# Designing a minibinder against an Acacia ubiquitin-like protease domain

The target is a ubiquitin-like protease family profile domain-containing protein from Acacia crassicarpa.

Target sequence: MSQTTMEQRQEYISRRLCNVRRKVYLLPFFHSRHWQLVLMCMAEYKVIFLCSTHGEPVPTLVQTINDAMRTFQIDALKNRPSKAKEPKWLRLETRRQPQASNLCGQYIMKHMYDIVTKGNTKLYAKMFQCPAPFSDAELEHIRNLFCQYLYDLILSDQGQ

Starting binder sequence: MRSLEELIRRRAEEGPLTKKEVILAIMAYFLLQELSGESGESMSIEFKLRDDDNDDIDILAQSSDSGLILISV

All structures and binding effects described here are predicted by computation, and none has been measured at the bench.

1. The first variant combines S3N, D56F, D58I and L60E. Binder Ser3 has no steady contact, but Asp56, Asp58 and Leu60 pair their backbones with the target strand from Lys23 to Leu26. The aspartates also form salt bridges to target Lys23 and Arg16, respectively, and Leu60 lies against target Tyr12, Ile13, Arg16, Tyr25 and Leu27. The variant ranks worse and is dropped. The binder shifts and the strand pairing at these positions disappears: Phe56 loses the target, Ile58 keeps only target Arg22, and Glu60 bridges to Arg16. Losing that pairing probably costs more than the new bridge returns, though no single swap can be blamed.

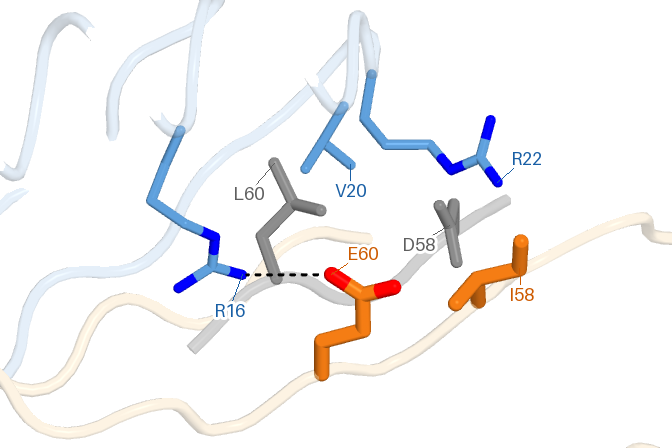
L60E and D58I near target Arg16, Val20 and Arg22, with the old binder laid onto the new pose, old side chains in gray, new ones in orange and target residues in blue. Dashes in these pictures mark polar contacts in a single prediction; the text counts only contacts that most of the models share.

2. Next come K20R, E21Q and I71K. On the binder's second helix, Lys20 rests on target Tyr113 and Thr117 and Glu21 grazes Tyr149; on its last strand, Ile71 makes a backbone hydrogen bond to target Arg16. Computed binding is about level, so the starting design stays. Arg20 keeps the lysine's partners, Gln21 has no steady contact, and Lys71 leans on target Tyr12. One long, positive side chain seems to serve much like another at position 20.

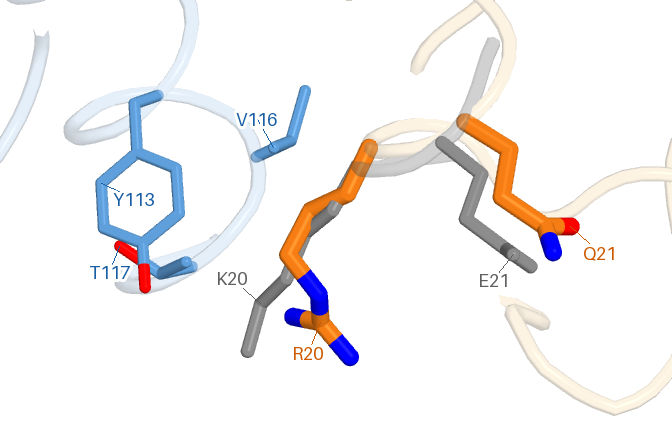
K20R and E21Q, with target Tyr113, Val116 and Thr117.

3. This variant carries L7I, I59L and L60E. Leu7, on the binder's first helix, touches target Leu153 and Asp157, Ile59 sits on target Leu26, and Leu60 covers the patch around Tyr12 and Tyr25. It ranks about the same and is not kept. Ile7 retains its partners, but the binder shifts, Leu59 moves to target Val116, and Glu60 trades packing and strand pairing for a salt bridge to Arg16. Both variants with Glu60 change pose, which suggests that leucine helps seat the strand, although the ranking here does not suffer.

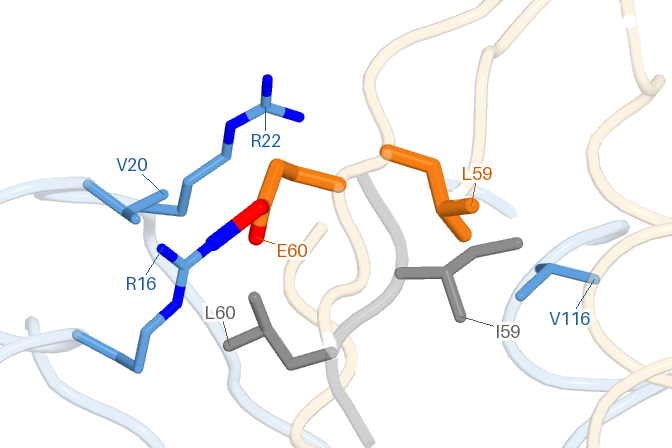
L60E and I59L, with the old binder laid onto the new pose, beside target Arg16, Val20, Arg22 and Val116.

4. The swaps are L24F and S66G. Binder Leu24 points from the second helix toward target Met109, Phe146 and Tyr149, while loop residue Ser66 only brushes target Ser2. Computed binding goes up, making this the best design so far. Phe24 keeps the leucine's partners and also reaches target Ile142 and Leu145, whereas Gly66 hardly meets the target. The larger ring probably fills this hydrophobic pocket between target helices more completely, though the two swaps are not tested apart.

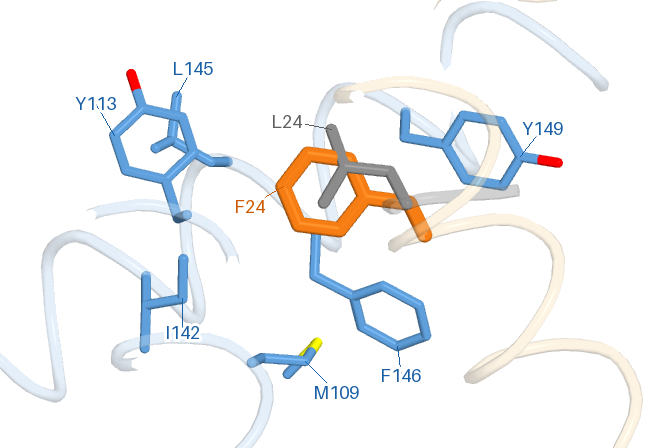
L24F among target Met109, Tyr113, Ile142, Leu145, Phe146 and Tyr149.

5. On that background, L7I is paired with I71V. Binder Leu7 now touches target Leu153, Ile154 and Asp157, and the backbone of Ile71 bonds to target Tyr12 and Arg16. The variant ranks better, and both swaps are carried forward. Ile7 gives up Ile154 and Val71 keeps the same backbone bonds, while binder Glu14 picks up a hydrogen bond to target Gln160. The contacts at the swapped positions do not explain the gain.

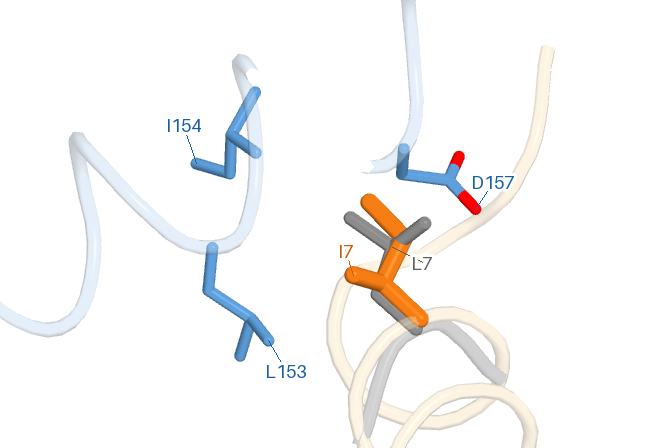
L7I against target Leu153, Ile154 and Asp157.

6. Now F30Y, D58G and D65T go in together. Binder Phe30 lies on the target's Phe30 and Trp35. Asp58 pairs with the target strand, bridges to Arg16 and touches Arg22 and Tyr25, while Asp65 contacts target His31 and the backbone of Ser32. Computed binding goes up, and this becomes the best design so far. Tyr30 keeps its aromatic neighbors, Thr65 makes only glancing contact, and Gly58 retains just the backbone bonds to target Val24 and Leu26. The salt bridge at 58 thus looks dispensable. Removing the side chain may let the strand settle, since binder Ile57 gains target Leu26 and Gly119, but the credit belongs to the group.

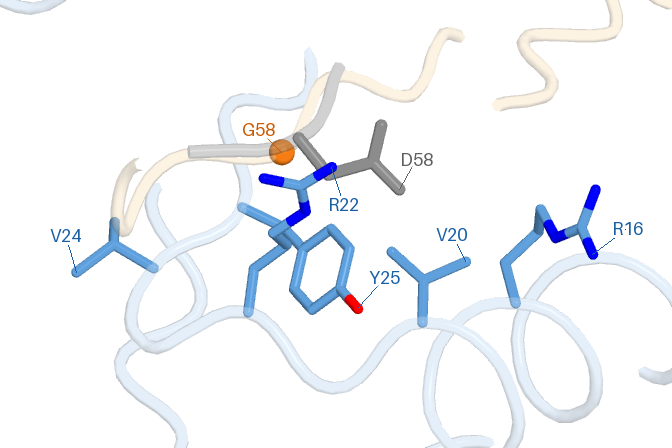
D58G beside target Arg16, Val20, Arg22, Val24 and Tyr25.

7. This variant brings E14R, K20I, Q62D and S64D. Binder Glu14 hydrogen-bonds to target Gln160, and Lys20 rests on Tyr113 and Thr117. In the binder's loop, Gln62 touches target Arg9, Ile13, Leu27 and Phe29, and Ser64 touches His31; both pair with the target backbone. It ranks better and takes over as the best design so far. Arg14 lies along Gln160, and Ile20 meets Tyr113 and Val116. Asp62 keeps its backbone pairing and adds a salt bridge to Arg9, while Asp64 exchanges its backbone bond for hydrogen bonds to target His31 and Thr60. Well-matched polar groups in the loop and a hydrophobic residue on the helix could each contribute.

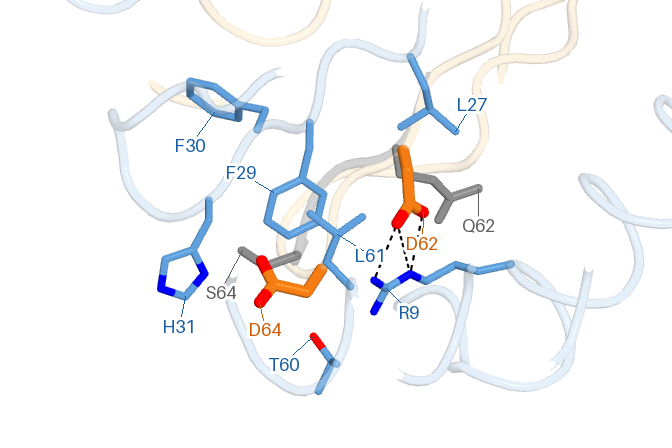
Q62D and S64D with target Arg9, Leu27, Phe29, Phe30, His31, Thr60 and Leu61.

8. The next pair is M27I and L70E. Binder Met27 reaches in among target Trp35, Gly105, Ile108 and Met109, and Leu70 sits on target Tyr12. Computed binding hardly moves, and neither swap is kept. Ile27 loses Gly105 but adds target Met112 and Phe146; Glu70 stays on Tyr12 and bridges to Arg15 and Arg16. Exposed salt bridges compete with water, which may be why these bring no evident return.

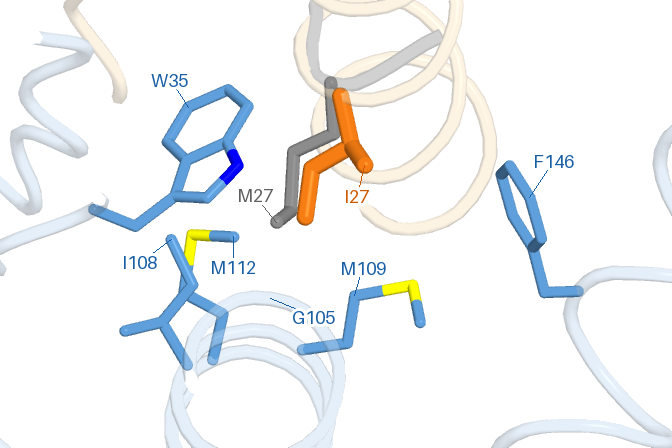
M27I among target Trp35, Gly105, Ile108, Met109, Met112 and Phe146.

9. R2F and A25R follow. Arg2, near the binder's N-terminus, forms a salt bridge with target Asp157, and Ala25 just grazes target Tyr149. The pair ranks worse and is discarded. Phe2 scarcely touches Asp157, while Arg25 hydrogen-bonds to Tyr149 and lies against Leu153. The lost charge pair may be the cost, or the bulky arginine may fit poorly despite its added contacts.

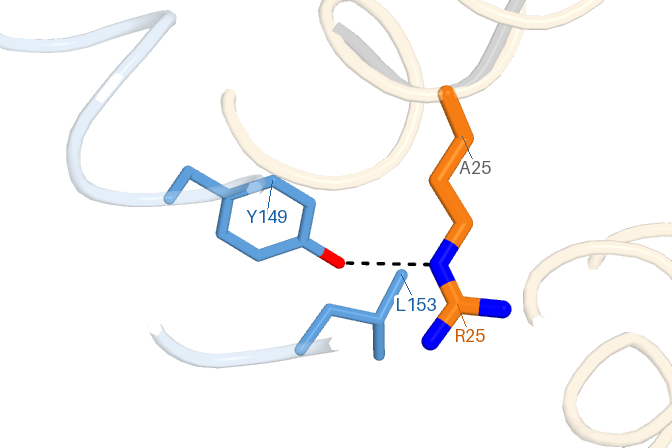
A25R next to target Tyr149 and Leu153.

10. Here the swaps are D55P and V73N. Binder Asp55, in the loop before the pairing strand, bonds to target Arg22 through its backbone, and the terminal Val73 touches target Val20. The ranking is essentially unchanged, so the best design so far stands. Pro55 and Asn73 preserve those contacts, suggesting that neither position depends much on its side chain.

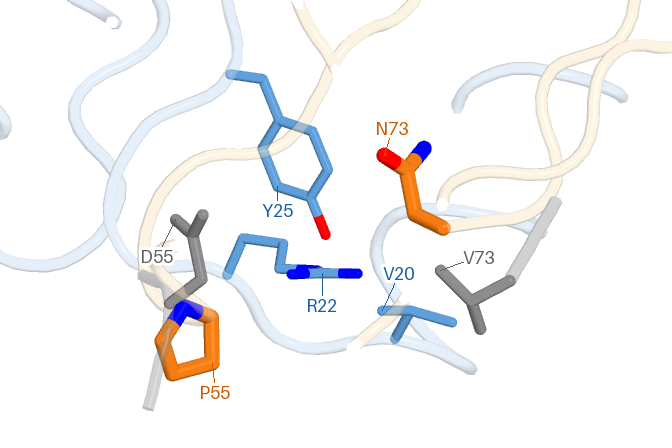
V73N and D55P near target Val20, Arg22 and Tyr25.

11. Y30F, G58D, D64S and T65D restore starting residues. Binder Tyr30 lies on target Phe30 and Trp35, Gly58 pairs with the target strand, Asp64 bonds to target His31 and Thr60, and Thr65 skims the loop around His31. Computed binding goes down, and the reversions are dropped. The binder's Phe30 keeps the same partners, Asp58 recovers its bridge to Arg16, and Asp65 regains His31 and Ser32. However, Ser64 lacks the bond to Thr60, and binder Ile57 loses target Arg22 and Leu26. This supports the newer residues as a set and fits the idea that Gly58 helps its neighbor seat.

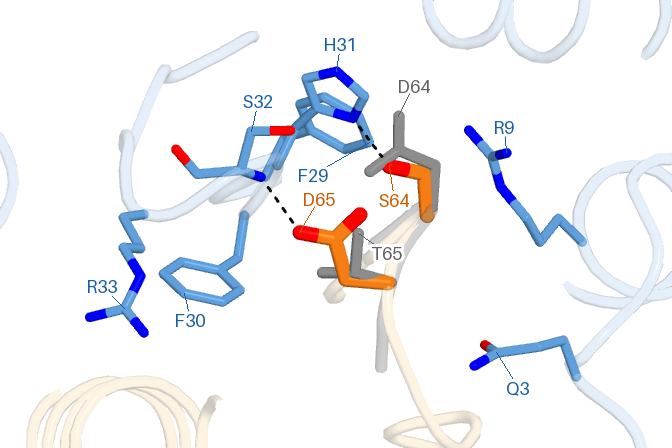
D64S and T65D with target Gln3, Arg9, Phe29, Phe30, His31, Ser32 and Arg33.

12. This variant tests L31E and D53E. Binder Leu31, on the second helix, only brushes target Phe30, and loop residue Asp53 has no lasting contact. It ranks level with the best design so far and is set aside. Glu31 gains a hydrogen bond to target Trp35, while Glu53 stays clear of the target. The new bond may merely repay the cost of stripping water from a carboxylate.

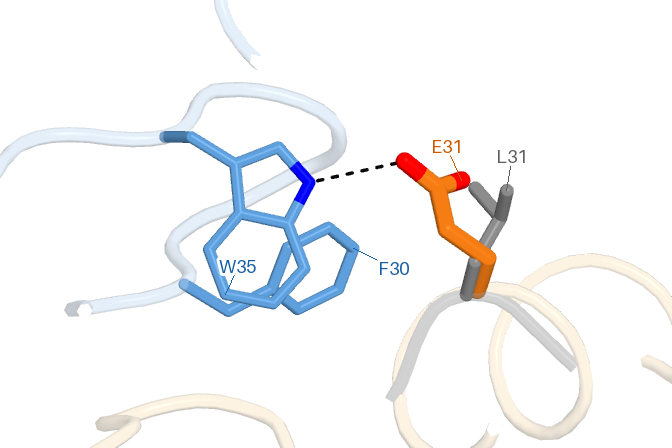
L31E beside target Phe30 and Trp35.

13. A25P is combined with I57K. Binder Ala25 lightly touches target Tyr149. Ile57, on the pairing strand, nestles against target Leu26, Ile115 and Gly119, with a backbone bond to Arg22. Computed binding goes down sharply, and the variant is dropped. The binder shifts: Pro25 meets Tyr149, Lys57 touches only Arg22, and binder Met27 comes off target Trp35. A charge is probably unwelcome in the hydrophobic site at 57, but proline within a helix could also do damage.

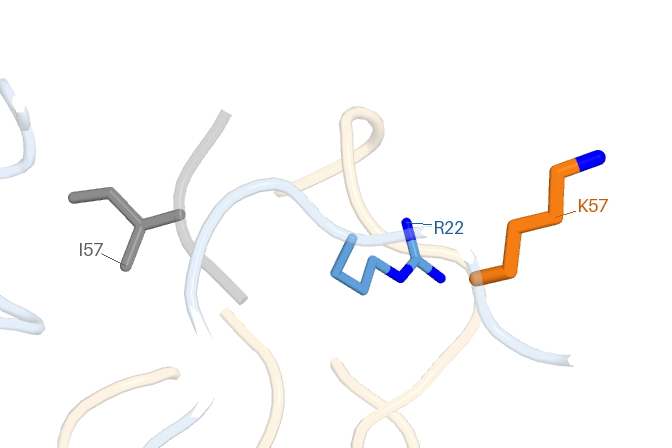
I57K near target Arg22, with the old binder laid onto the new pose.

14. L31E and L70E return, joined by G67F. Binder Leu31 and Gly67 graze target Phe30 and Thr4, respectively, and Leu70 rests on Tyr12. Computed binding stays about where it was, and nothing is carried forward. Glu31 again bonds to target Trp35 and Glu70 again bridges to Arg16, while Phe67 finds no more contact than glycine did. These peripheral positions appear tolerant, with little to gain from extra polar contacts.

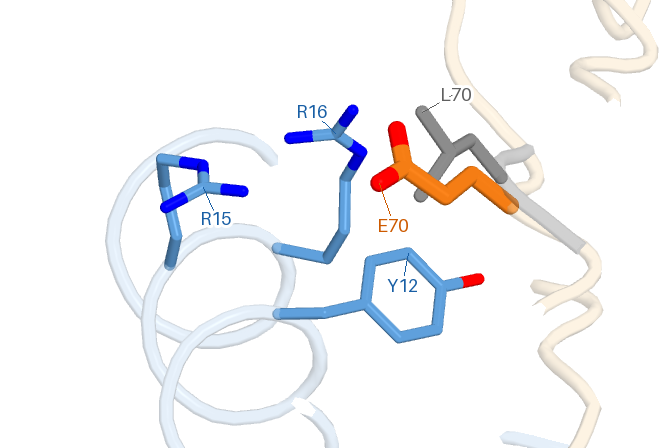
L70E with target Tyr12, Arg15 and Arg16.

15. The swaps are M27Q and D55Y. Binder Met27 occupies the pocket lined by target Trp35, Gly105, Ile108 and Met109, and Asp55 makes its backbone bond to target Arg22. The variant ranks about the same and is not adopted. Gln27 stays against Trp35, Ile108 and Met109 and hydrogen-bonds to the backbone of Gly105, which may offset burying its amide. Tyr55 keeps the bond to Arg22, as proline did.

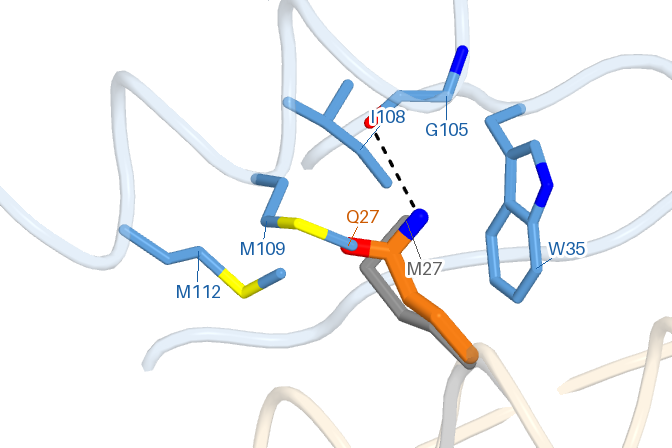
M27Q among target Trp35, Gly105, Ile108, Met109 and Met112.

16. R14E goes in with I57Q. Binder Arg14 lies along target Gln160, and Ile57 fills the site formed by target Leu26, Ile115 and Gly119. This one ranks far worse and is discarded. Neither new residue holds a steady contact, the binder shifts, and its Met27 leaves target Trp35 and Gly105. Since earlier leading designs carried Glu14, suspicion falls on Gln57. Together with the lysine variant, this suggests that position 57 needs a hydrophobic side chain, and that even an uncharged polar one is unsuitable.

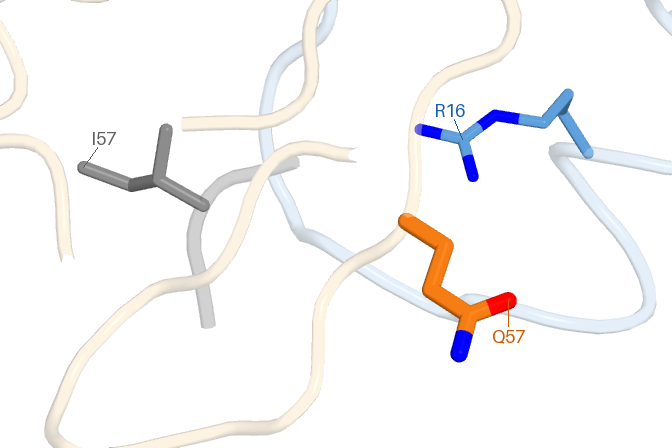
I57Q near target Arg16, with the old binder laid onto the new pose.

17. This variant makes R2A, K19L, L60I and S63A. Binder Arg2 bridges to target Asp157, and Lys19 touches Val116 close to the like charge of Arg22. Leu60 lies on target Tyr12, Arg16, Tyr25 and Leu27, and Ser63 hydrogen-bonds to the backbone of target Phe30. Computed binding goes down steeply, leaving the best design so far in place. Leu19 keeps Val116, and Ile60 keeps its packing and strand pairing and adds target Ile13, but the alanines lose the salt bridge and the hydrogen bond. Those losses are plausible causes, and both variants lacking Arg2 rank worse, although neither isolates it.

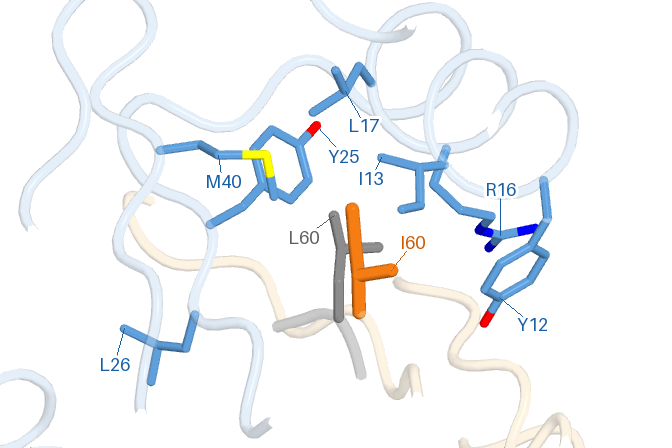
L60I among target Tyr12, Ile13, Arg16, Leu17, Tyr25, Leu26 and Met40.

The best design overall is variant 7, which ranks far better than the start and has a confidently predicted interface. It carries L7I, E14R, K20I, L24F, F30Y, D58G, Q62D, S64D, D65T, S66G and I71V.

Final binder sequence: MRSLEEIIRRRAERGPLTKIEVIFAIMAYYLLQELSGESGESMSIEFKLRDDDNDDIGILADSDTGGLILVSV

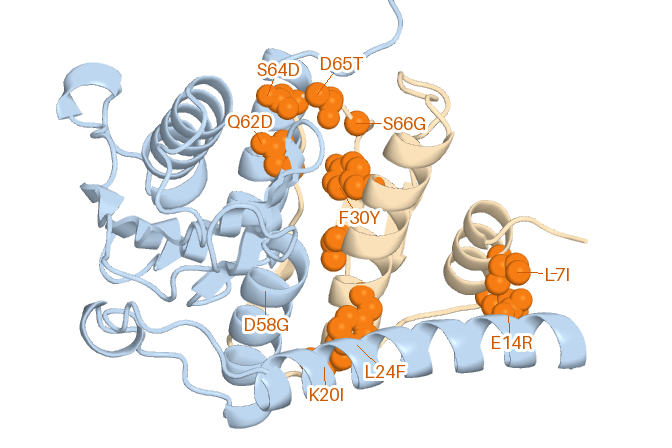
The final complex, with the target in pale blue, the binder in pale orange and side chains that differ from the start as orange spheres.

Against this target, the predictions favor a binder that lays a helix on the hydrophobic surface and pairs a strand with the target's own, though most swaps come in groups and individual roles are inferred. On the helix, they favor a large aromatic at 24 for the pocket around target Met109, Phe146 and Tyr149, an aromatic at 30 against Trp35, and hydrophobic residues at 20 and 23. Position 27 accepts methionine, isoleucine or glutamine. On the strand, they favor hydrophobic isoleucine at 57, glycine at 58 and leucine at 60, with backbone pairing to target Val24 and Leu26 intact.

Around this core, the favored polar residues are binder Arg2 facing target Asp157, Asp62 facing Arg9, Ser63 at the backbone of Phe30, and Asp64 facing His31 and Thr60. The predictions argue against polar or charged residues at 57, against proline or arginine at 25, and against disturbing the strand pairing. Changes at binder positions 31, 55, 70 and 73 are tolerated but bring no computed gain.